# Antibody recognition of a Legionella RlpA family protein

The target is a septal ring lytic transglycosylase RlpA family protein from Legionella, possibly a single domain of it.

Target sequence: MYAMTAAHPTLPFATRVRVKNLNNGRTILVRITDRGPFLSNRIIDLSFAAAKKLGIKGIAPVEIEVV

Starting antibody Fv, with heavy chain (HC) and light chain (LC) each numbered sequentially: VH: QVQLQQSGSELVRPGASVKLSCKASGYTFIGSKMHWVKQRPGQGLEWIGTINPYRLYSYYDEKFKNKATLTVDTSSSTAFMQLSSLTSEDSAVYFCTRELVDDDSYLPFAYWGQGTLVTVSA VL: QAVVTQESALTTSPGETVTLTCRSSTGAVTEANFPNWVQEKPDHFFTGLIGDTTNRVPGVPARFSGSLIGHKAALTITGAQTEDESVYFCALKYDTVSVFGGGTKLTVL

Here is the predicted structure of the unmutated complex.
């Protein structure tokens, strides 16, 4: 099963990453398709669809794990 | 039904600028990146760049970094490309093309506009 | 800058299986290049066919399939039809940039 998309500054493209929203405990599987974020305290930029499914509006604390 | 309606053809002088539009319908505009592509007669396709209307960032091919500027107006679901300092090399058909991303798909060039012809003539 | 290379022209017949290929100047094509296939019909009519190596755009006929074969991306048309006579472009992603191949003109006789 394919995953939704996200941007990460350094992980190889097509890497699958599990993302957990620490505010609500929801998890989603994403695949790295783009670069960034490069500035700020963000560790991953979720696509619109992934952020919505994870319950994120704006910025939220997350935990990521390479699968 | 996804639709990308591009603005009409342009006849412009060298050195001028032109702003092309691509009005999107049939999907959530900020949910997908928009790509722009150039096709000159008898030549293949050149990818110009992409804009993410959700995060408001753009990436460009190096050849177009000082030529093209991509913007969006999310209230009208419209993407724009401005071409500056026009020369005869910029005469081409320009396309917008929409990325499709869902649970099991990553399709960068899924849906295409009809193209806008730009002619640069003295 | 990476160069993406396709056959310039191929000829097939109705009912035959034909495979178009897409090669990268930088090395083997992998899923990390997110191979994509696009069809151009007359009057600059472009439609997406395949992305992410194998995934059909909704509405694309099942006779179109995508794969990785011999370090290249491939588009296979199983049971070609006369309406498949078109120019087919592949695109490969390199970091934040996508590069199109030169296109393959497919003739169906």
């Amino acid at each position: 099963m394919y995953a939704m998309t996200a941007a990460h500054p350094t992980l190889p493209f097509a890497t699958r990453v599990r993302v957990k929203n620490l505010n609500n405990g929801r998890t989603i599987l994403v695949r790295i398709t783009d670069r960034g974020p490069f500035l700020s305290n963000r560790i991953i930029d979720l696509s619109f669809a992934a952020a919505k499914k994870l319950g994120i509006k704006g910025i939220a604390p997350v935990e990521i794990e390479v699968v | 039904q996804v639709q990308l309606q591009q603005s009409g053809s342009e006849l412009v002088r060298p050195g001028a600028s032109v702003k092309l539009s691509c009005k999107a319908s049939g999907y959530t505009f900020i949910g997908s990146k928009m790509h722009w592509v150039k096709q000159r007669p008898g030549q293949g396709l050149e990818w110009i760049g992409t804009i993410n209307p959700y995060r408001l960032y753009s990436y460009y091919d190096e050849k177009f970094k000082n030529k093209a500027t991509l913007t969006v107006d999310t209230s009208s679901s419209t993407a724009f490309m401005q071409l500056s300092s026009l020369t005869s090399e910029d005469s081409a058909v320009y396309f917008c093309t929409r990325e499709l991303v869902d649970d099991d798909s990553y399709l960068p060039f899924a849906y295409w506009g009809q193209g806008t012809l730009v002619t640069v003539s003295a | 800058q990476a160069v993406v290379t396709q056959e310039s022209a191929l000829t097939t017949s109705p009912g035959e299986t034909v495979t178009l290929t897409c090669r990268s100047s930088t090395g083997a094509v992998t899923e990390a290049n997110f191979p994509n296939w696009v069809q151009e019909k007359p009057d600059h009519f472009f439609t997406g066919l395949i992305g992410d190596t194998t995934n059909r755009v909704p509405g694309v006929p099942a006779r179109f399939s995508g794969s990785l074969i011999g370090h290249k991306a491939a588009l296979t048309i199983t049971g070609a039809q006369t309406e498949d006579e078109s120019v087919y472009f592949c695109a490969l992603k390199y970091d934040t940039v996508s590069v199109f191949g030169g296109g393959t003109k497919l003739t169906v006789l």

All structures and effects described here are computed predictions of the binding interface, not measurements.

## The F13 patch and Y2

Our calculations indicate that HC G31F, HC Y54P and LC F34I together strongly disfavor complex formation. In the starting design, the first incumbent, HC G31 grazes target F48, HC Y54 rests against target S47 and F48, and LC F34 covers target F13, A14 and T33. The mutant cannot be placed reliably. Removing aromatic rings at two separate patches is a plausible cause, though crowding at HC 31 may contribute.

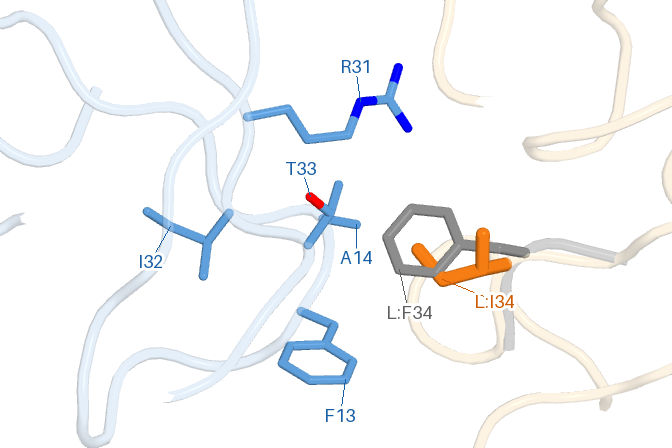
LC F34I near target F13, A14 and T33, with the old side chain gray, the new one orange and target residues blue. The close-ups each come from a single predicted structure, whose polar contacts are dashed; some don't hold up in repeat predictions, and the text doesn't count them.

With LC N55F, predicted binding comes out weaker than for the incumbent. The asparagine lies against target Y2 and hydrogen-bonds to it. Phenylalanine is bulkier and its ring cannot make that bond, which may be why no dependable complex emerges.

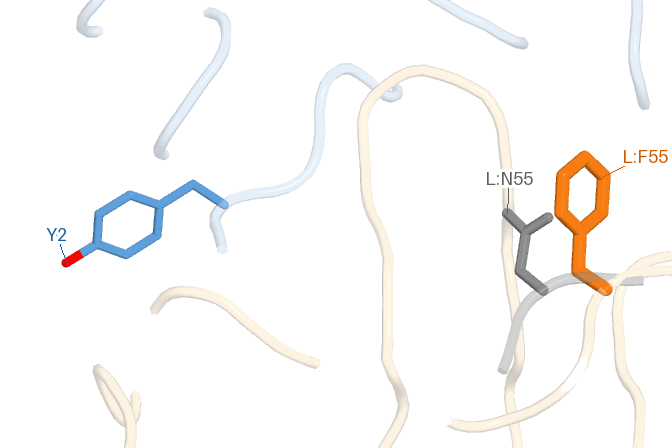
LC N55F beside target Y2.

For HC R55Q with LC F34Y, the prediction is that binding worsens. HC R55 forms a salt bridge with target D45 and a hydrogen bond to the L46 backbone, while sitting near the like charge of target R42. Glutamine gives up the charge, and tyrosine adds a hydroxyl at the largely nonpolar F13 patch. The mutant's placement is uncertain, and either change could be responsible.

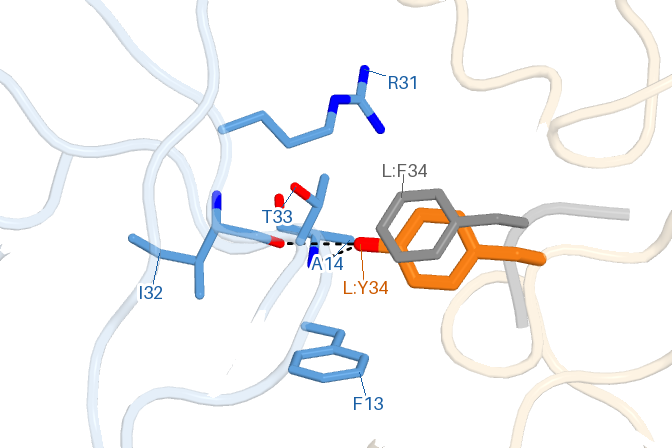
LC F34Y near target F13, A14 and T33.

In the presence of HC K33G and LC F34V, modelled binding appears greatly diminished, with no trustworthy binding mode. Glycine removes the salt bridge from HC K33 to target D34, and valine offers target F13 much less surface. Every mutant replacing LC F34 fares worse, suggesting that the ring matters, although each also carries other substitutions.

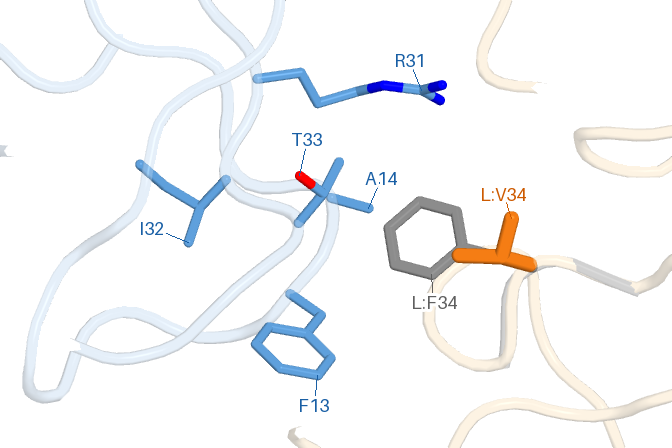
LC F34V, superimposed on the earlier complex, near target F13, A14 and T33.

## The stretch from D45 to F48

The calculations indicate that HC R55Y with HC Y106F favors complex formation, and this mutant becomes the incumbent. HC Y55 trades the salt bridge for close contact with target D45 and L46, keeps the hydrogen bond to the L46 backbone, and puts no positive charge near target R42. HC F106 still meets target T5 and T33, so the old hydroxyl seems dispensable. LC K93 also gains a salt bridge to target D34. Relief of repulsion may help, but neither substitution is tested alone.

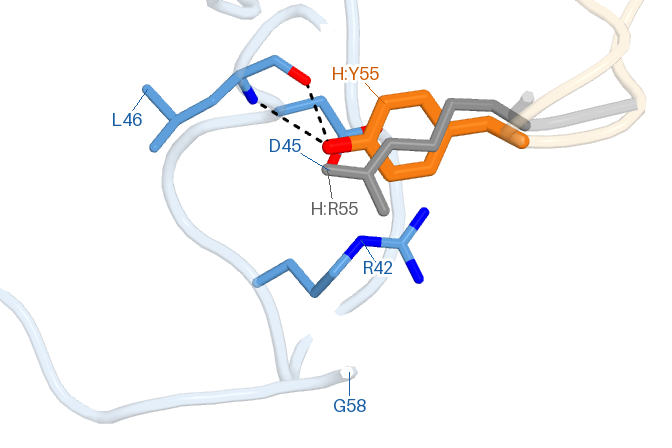
HC R55Y among target R42, D45 and L46.

With HC Y55F, D103G and F106I, computed binding comes out far weaker than for the incumbent, and the complex is poorly defined. HC 55 loses the hydroxyl that can bond to the target L46 backbone, and HC 106 loses the ring against target T5 and T33. HC D103 has no persistent contact in this incumbent, but glycine could loosen its loop.

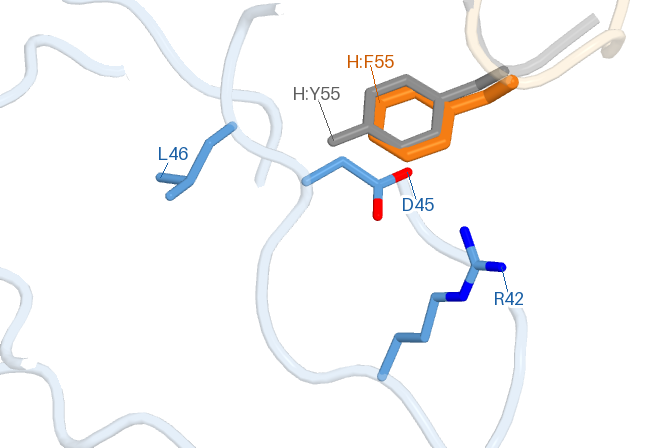
HC Y55F near target R42, D45 and L46.

For HC Y54F with HC D104V, predicted binding holds, and the incumbent stays. HC F54 keeps the contact with target F48 and also reaches S47 and A51, suggesting that the ring matters more than the hydroxyl. HC 104 only skims the target's N-terminal residues, whether as aspartate or valine.

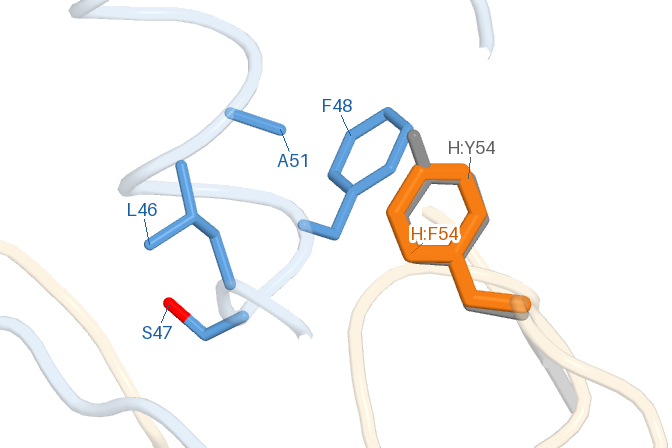
HC Y54F against target S47, F48 and A51.

## R35 and the footprint of HC CDR3

In the presence of LC D95E, modelled binding appears enhanced, and the mutant takes over as incumbent. Both acids form a salt bridge with target R35, but glutamate also lies along the arginine. Its extra methylene probably supplies the reach for that closer fit.

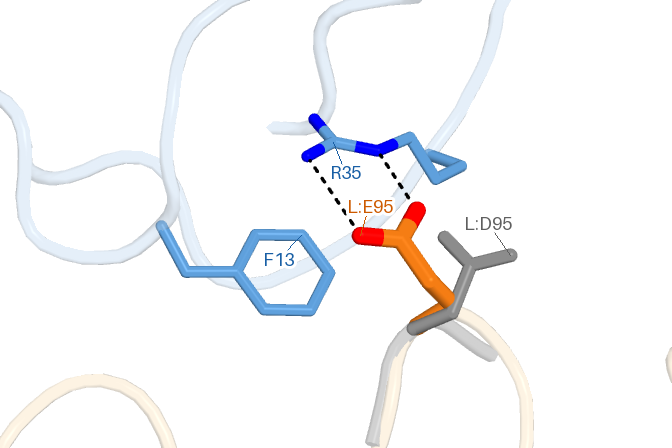
LC D95E near target R35 and F13.

Our calculations indicate that HC D103P disfavors complex formation. In the present incumbent, the aspartate touches target M4 and pairs with target K53, whereas proline merely brushes target Y2 and A3. LC K93 gains contact with target D34, but LC N55 loses a backbone hydrogen bond with target Y2. In this setting, the lost polar contacts seem to go uncompensated.

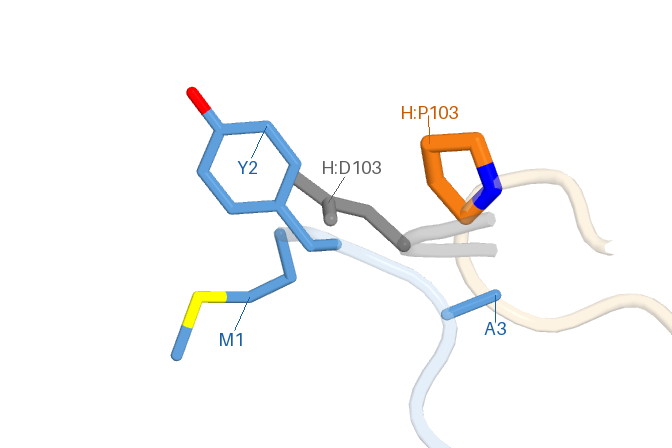
HC D103P near target M1, Y2 and A3, with the old binder superimposed on the new complex.

With HC Y54W, HC D103V and LC D52K, predicted binding comes out much weaker than for the incumbent. Tryptophan retains contact with target F48, while valine exchanges the target K53 salt bridge for contact with Y2. LC D52 had paired with target R31, and lysine instead brings a positive charge close to target R31 and R16. That repulsion is a likely contributor, though it is not isolated.

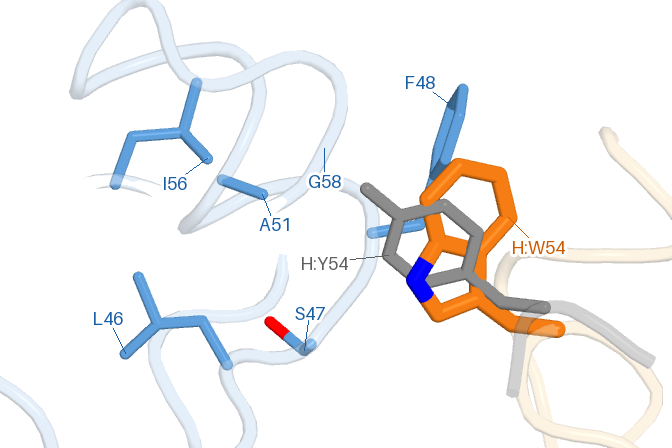
HC Y54W near target L46, S47, F48 and A51.

For HC D103P with LC E95D, the prediction is that binding worsens sharply. Proline again forfeits the target K53 salt bridge, and aspartate keeps its charge pairing with target R35 but loses the snug fit. Contacts from HC T28 to target F48 and HC F106 to target T5 also disappear. The drop exceeds that for HC D103P alone, consistent with a preference for glutamate at LC 95.

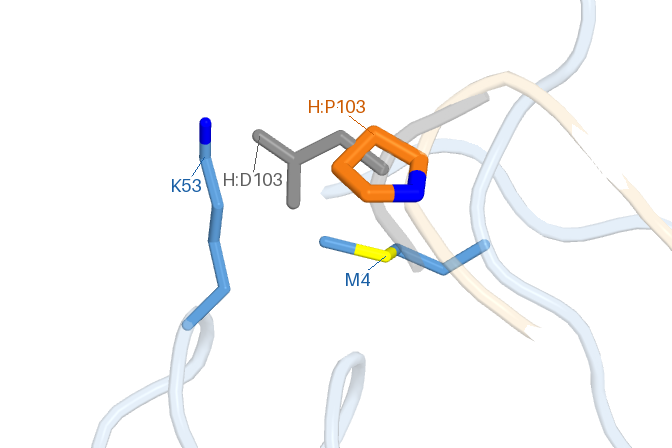
HC D103P near target M4 and K53.

## The F48 and F13 flanks and the loops between

In the presence of HC M34I, computed binding appears unaffected, so the incumbent remains. Neither side chain makes lasting contact with the target, and this exchange of hydrophobic residues seems tolerated.

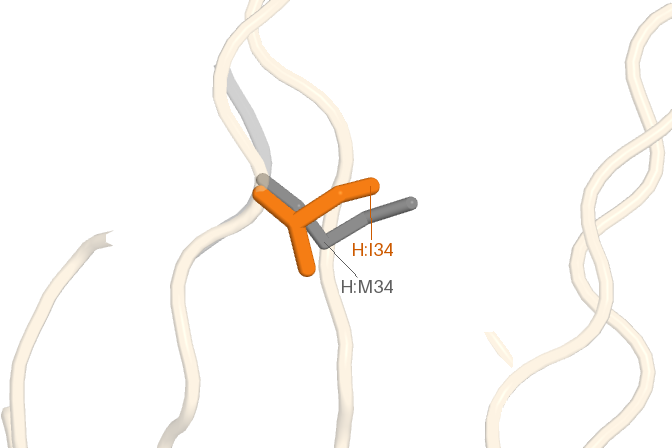
HC M34I, with no target residue close enough to be drawn.

The calculations indicate that HC I30L with LC A32S disfavors complex formation. Leucine meets target F48 as isoleucine did, and serine stays against target F13 while adding a hydrogen bond to its backbone. These local contacts do not explain the decline. Farther away, LC D52 and N55 lose their hold on target Y2, which may offset the new bond.

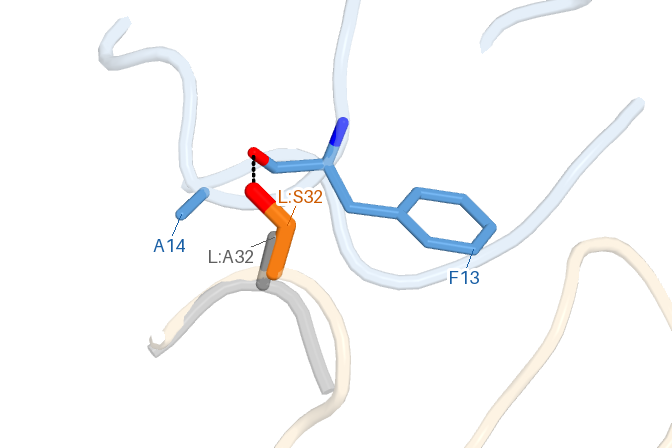
LC A32S beside target F13 and A14.

With HC D102L, modelled binding comes out far weaker than for the incumbent. The aspartate only grazes target M4 and A49, and leucine only grazes M1, but the surrounding loop changes its contacts. HC D103 loses target K53 and HC F106 loses target T5, while HC D104 pairs with target R16. HC D102 may therefore help position the loop.

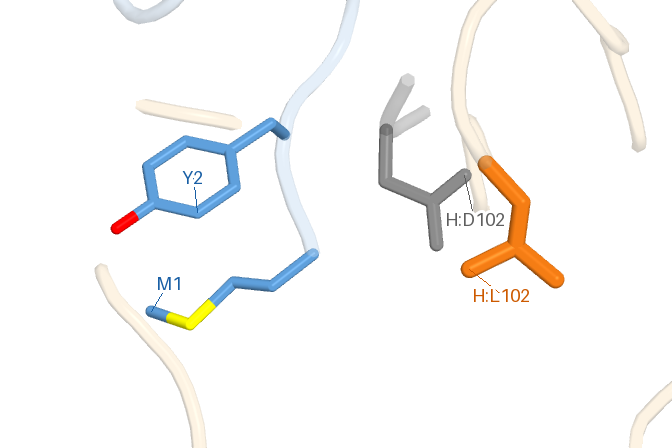
HC D102L near target M1 and Y2, with the old binder superimposed on the new complex.

For HC M34I, HC S105P and LC E95D, predicted binding holds, and none is carried forward. HC 34 stays out of contact. Proline reaches target Y2 where serine had no regular partner, and HC D102 gains a hydrogen bond to target S47. These gains may balance the looser fit of LC D95 on target R35 and the loss of the salt bridge from HC D103 to target K53.

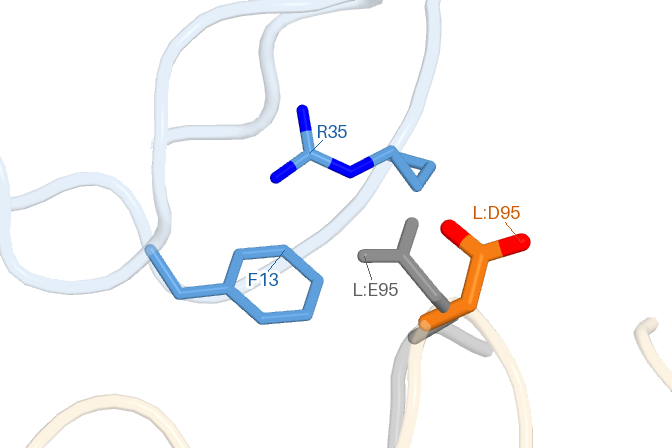
LC E95D near target R35 and F13.

In the presence of HC I30L, D103P and S105P, computed binding appears enhanced, making this mutant the incumbent. Leucine preserves contact with target F48. The target K53 salt bridge is lost, and the prolines hardly reach the target, HC P103 near A49 and HC P105 near Y2. However, HC D102 now settles against target M4 and hydrogen-bonds to the T5 backbone, and HC Y59 meets target F38. Since HC D103P alone was unfavorable, the prolines may shape the loop jointly, although a contribution from leucine cannot be excluded.

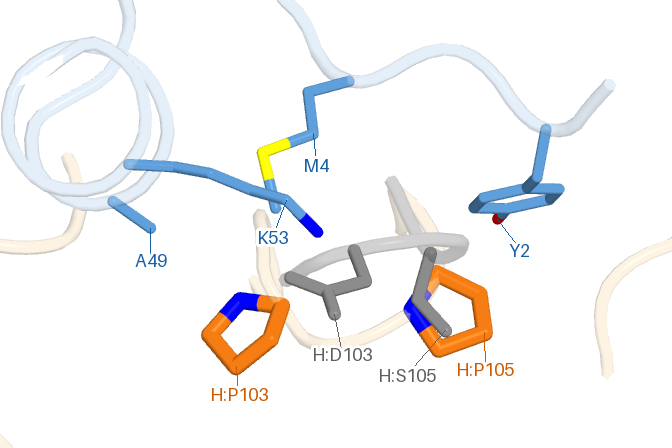
HC D103P and S105P near target Y2, M4, A49 and K53.

Our calculations indicate that HC G31R with LC T96D strongly disfavors complex formation. HC G31 lies at the edge of target F48 and LC T96 rests on target R35, but the mutant has no reliable placement. Arginine may be too large, as phenylalanine may have been earlier. The new aspartate, though near target R35, could also be repelled by LC E95 or target D34.

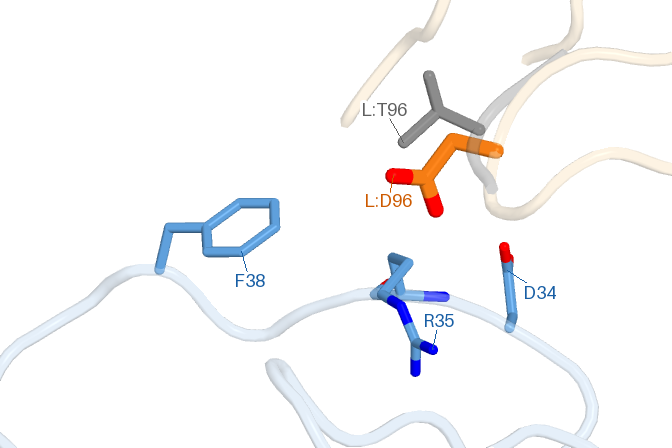
LC T96D, superimposed on the earlier complex, near target D34, R35 and F38.

With LC A32V and LC D52S, predicted binding comes out weaker than for the incumbent. Valine still contacts target F13, but serine cannot form the salt bridge with target R31 and scarcely reaches it. Losing that charge pair is the simplest explanation, although valine's added bulk is not tested separately.

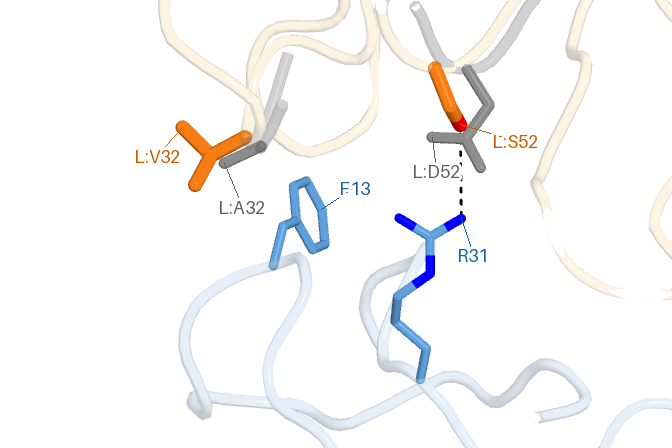
LC A32V and D52S near target F13 and R31.

## The interface as a whole

The best design overall carries HC I30L, R55Y, D103P, S105P and Y106F, together with LC D95E. Its interface is modelled with confidence, and it is predicted to bind far better than the starting design.

Final sequence: VH: QVQLQQSGSELVRPGASVKLSCKASGYTFLGSKMHWVKQRPGQGLEWIGTINPYYLYSYYDEKFKNKATLTVDTSSSTAFMQLSSLTSEDSAVYFCTRELVDPDPFLPFAYWGQGTLVTVSA VL: QAVVTQESALTTSPGETVTLTCRSSTGAVTEANFPNWVQEKPDHFFTGLIGDTTNRVPGVPARFSGSLIGHKAALTITGAQTEDESVYFCALKYETVSVFGGGTKLTVL

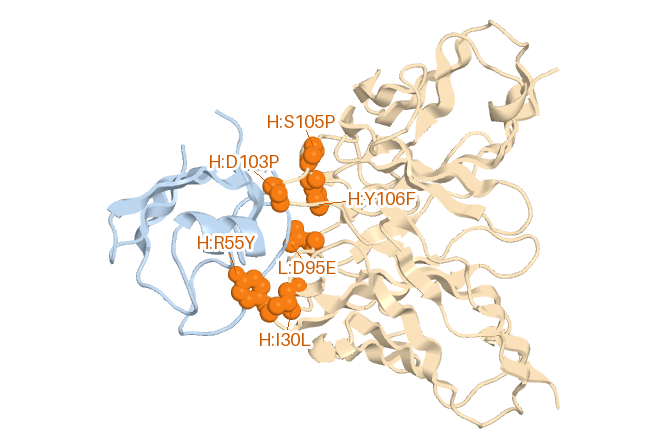
The final complex, with the target pale blue, the binder pale orange and side chains that differ from the start as orange spheres.

The predictions favor nonpolar cover for the target's phenylalanines: an aromatic at HC 54 and an aliphatic residue at HC 30 for F48, and phenylalanine at LC 34 with alanine at LC 32 for F13. They also favor tyrosine at HC 55 against target D45 and L46, and a ring at HC 106 against target T33.

Charges are best matched, with HC K33 and LC K93 facing target D34, LC D52 facing target R31, and glutamate at LC 95 along target R35. In HC CDR3, the favored arrangement is D102 hydrogen-bonded to target T5 and S47, with prolines at both 103 and 105.

The predictions argue against leucine at HC 102, proline at HC 103 alone, and phenylalanine at LC 55. With less certainty, because these changes came only in combinations, they discourage bulk at HC 31, replacing LC F34, an acid at LC 96, and removing or reversing the charges that face target D34 and R31.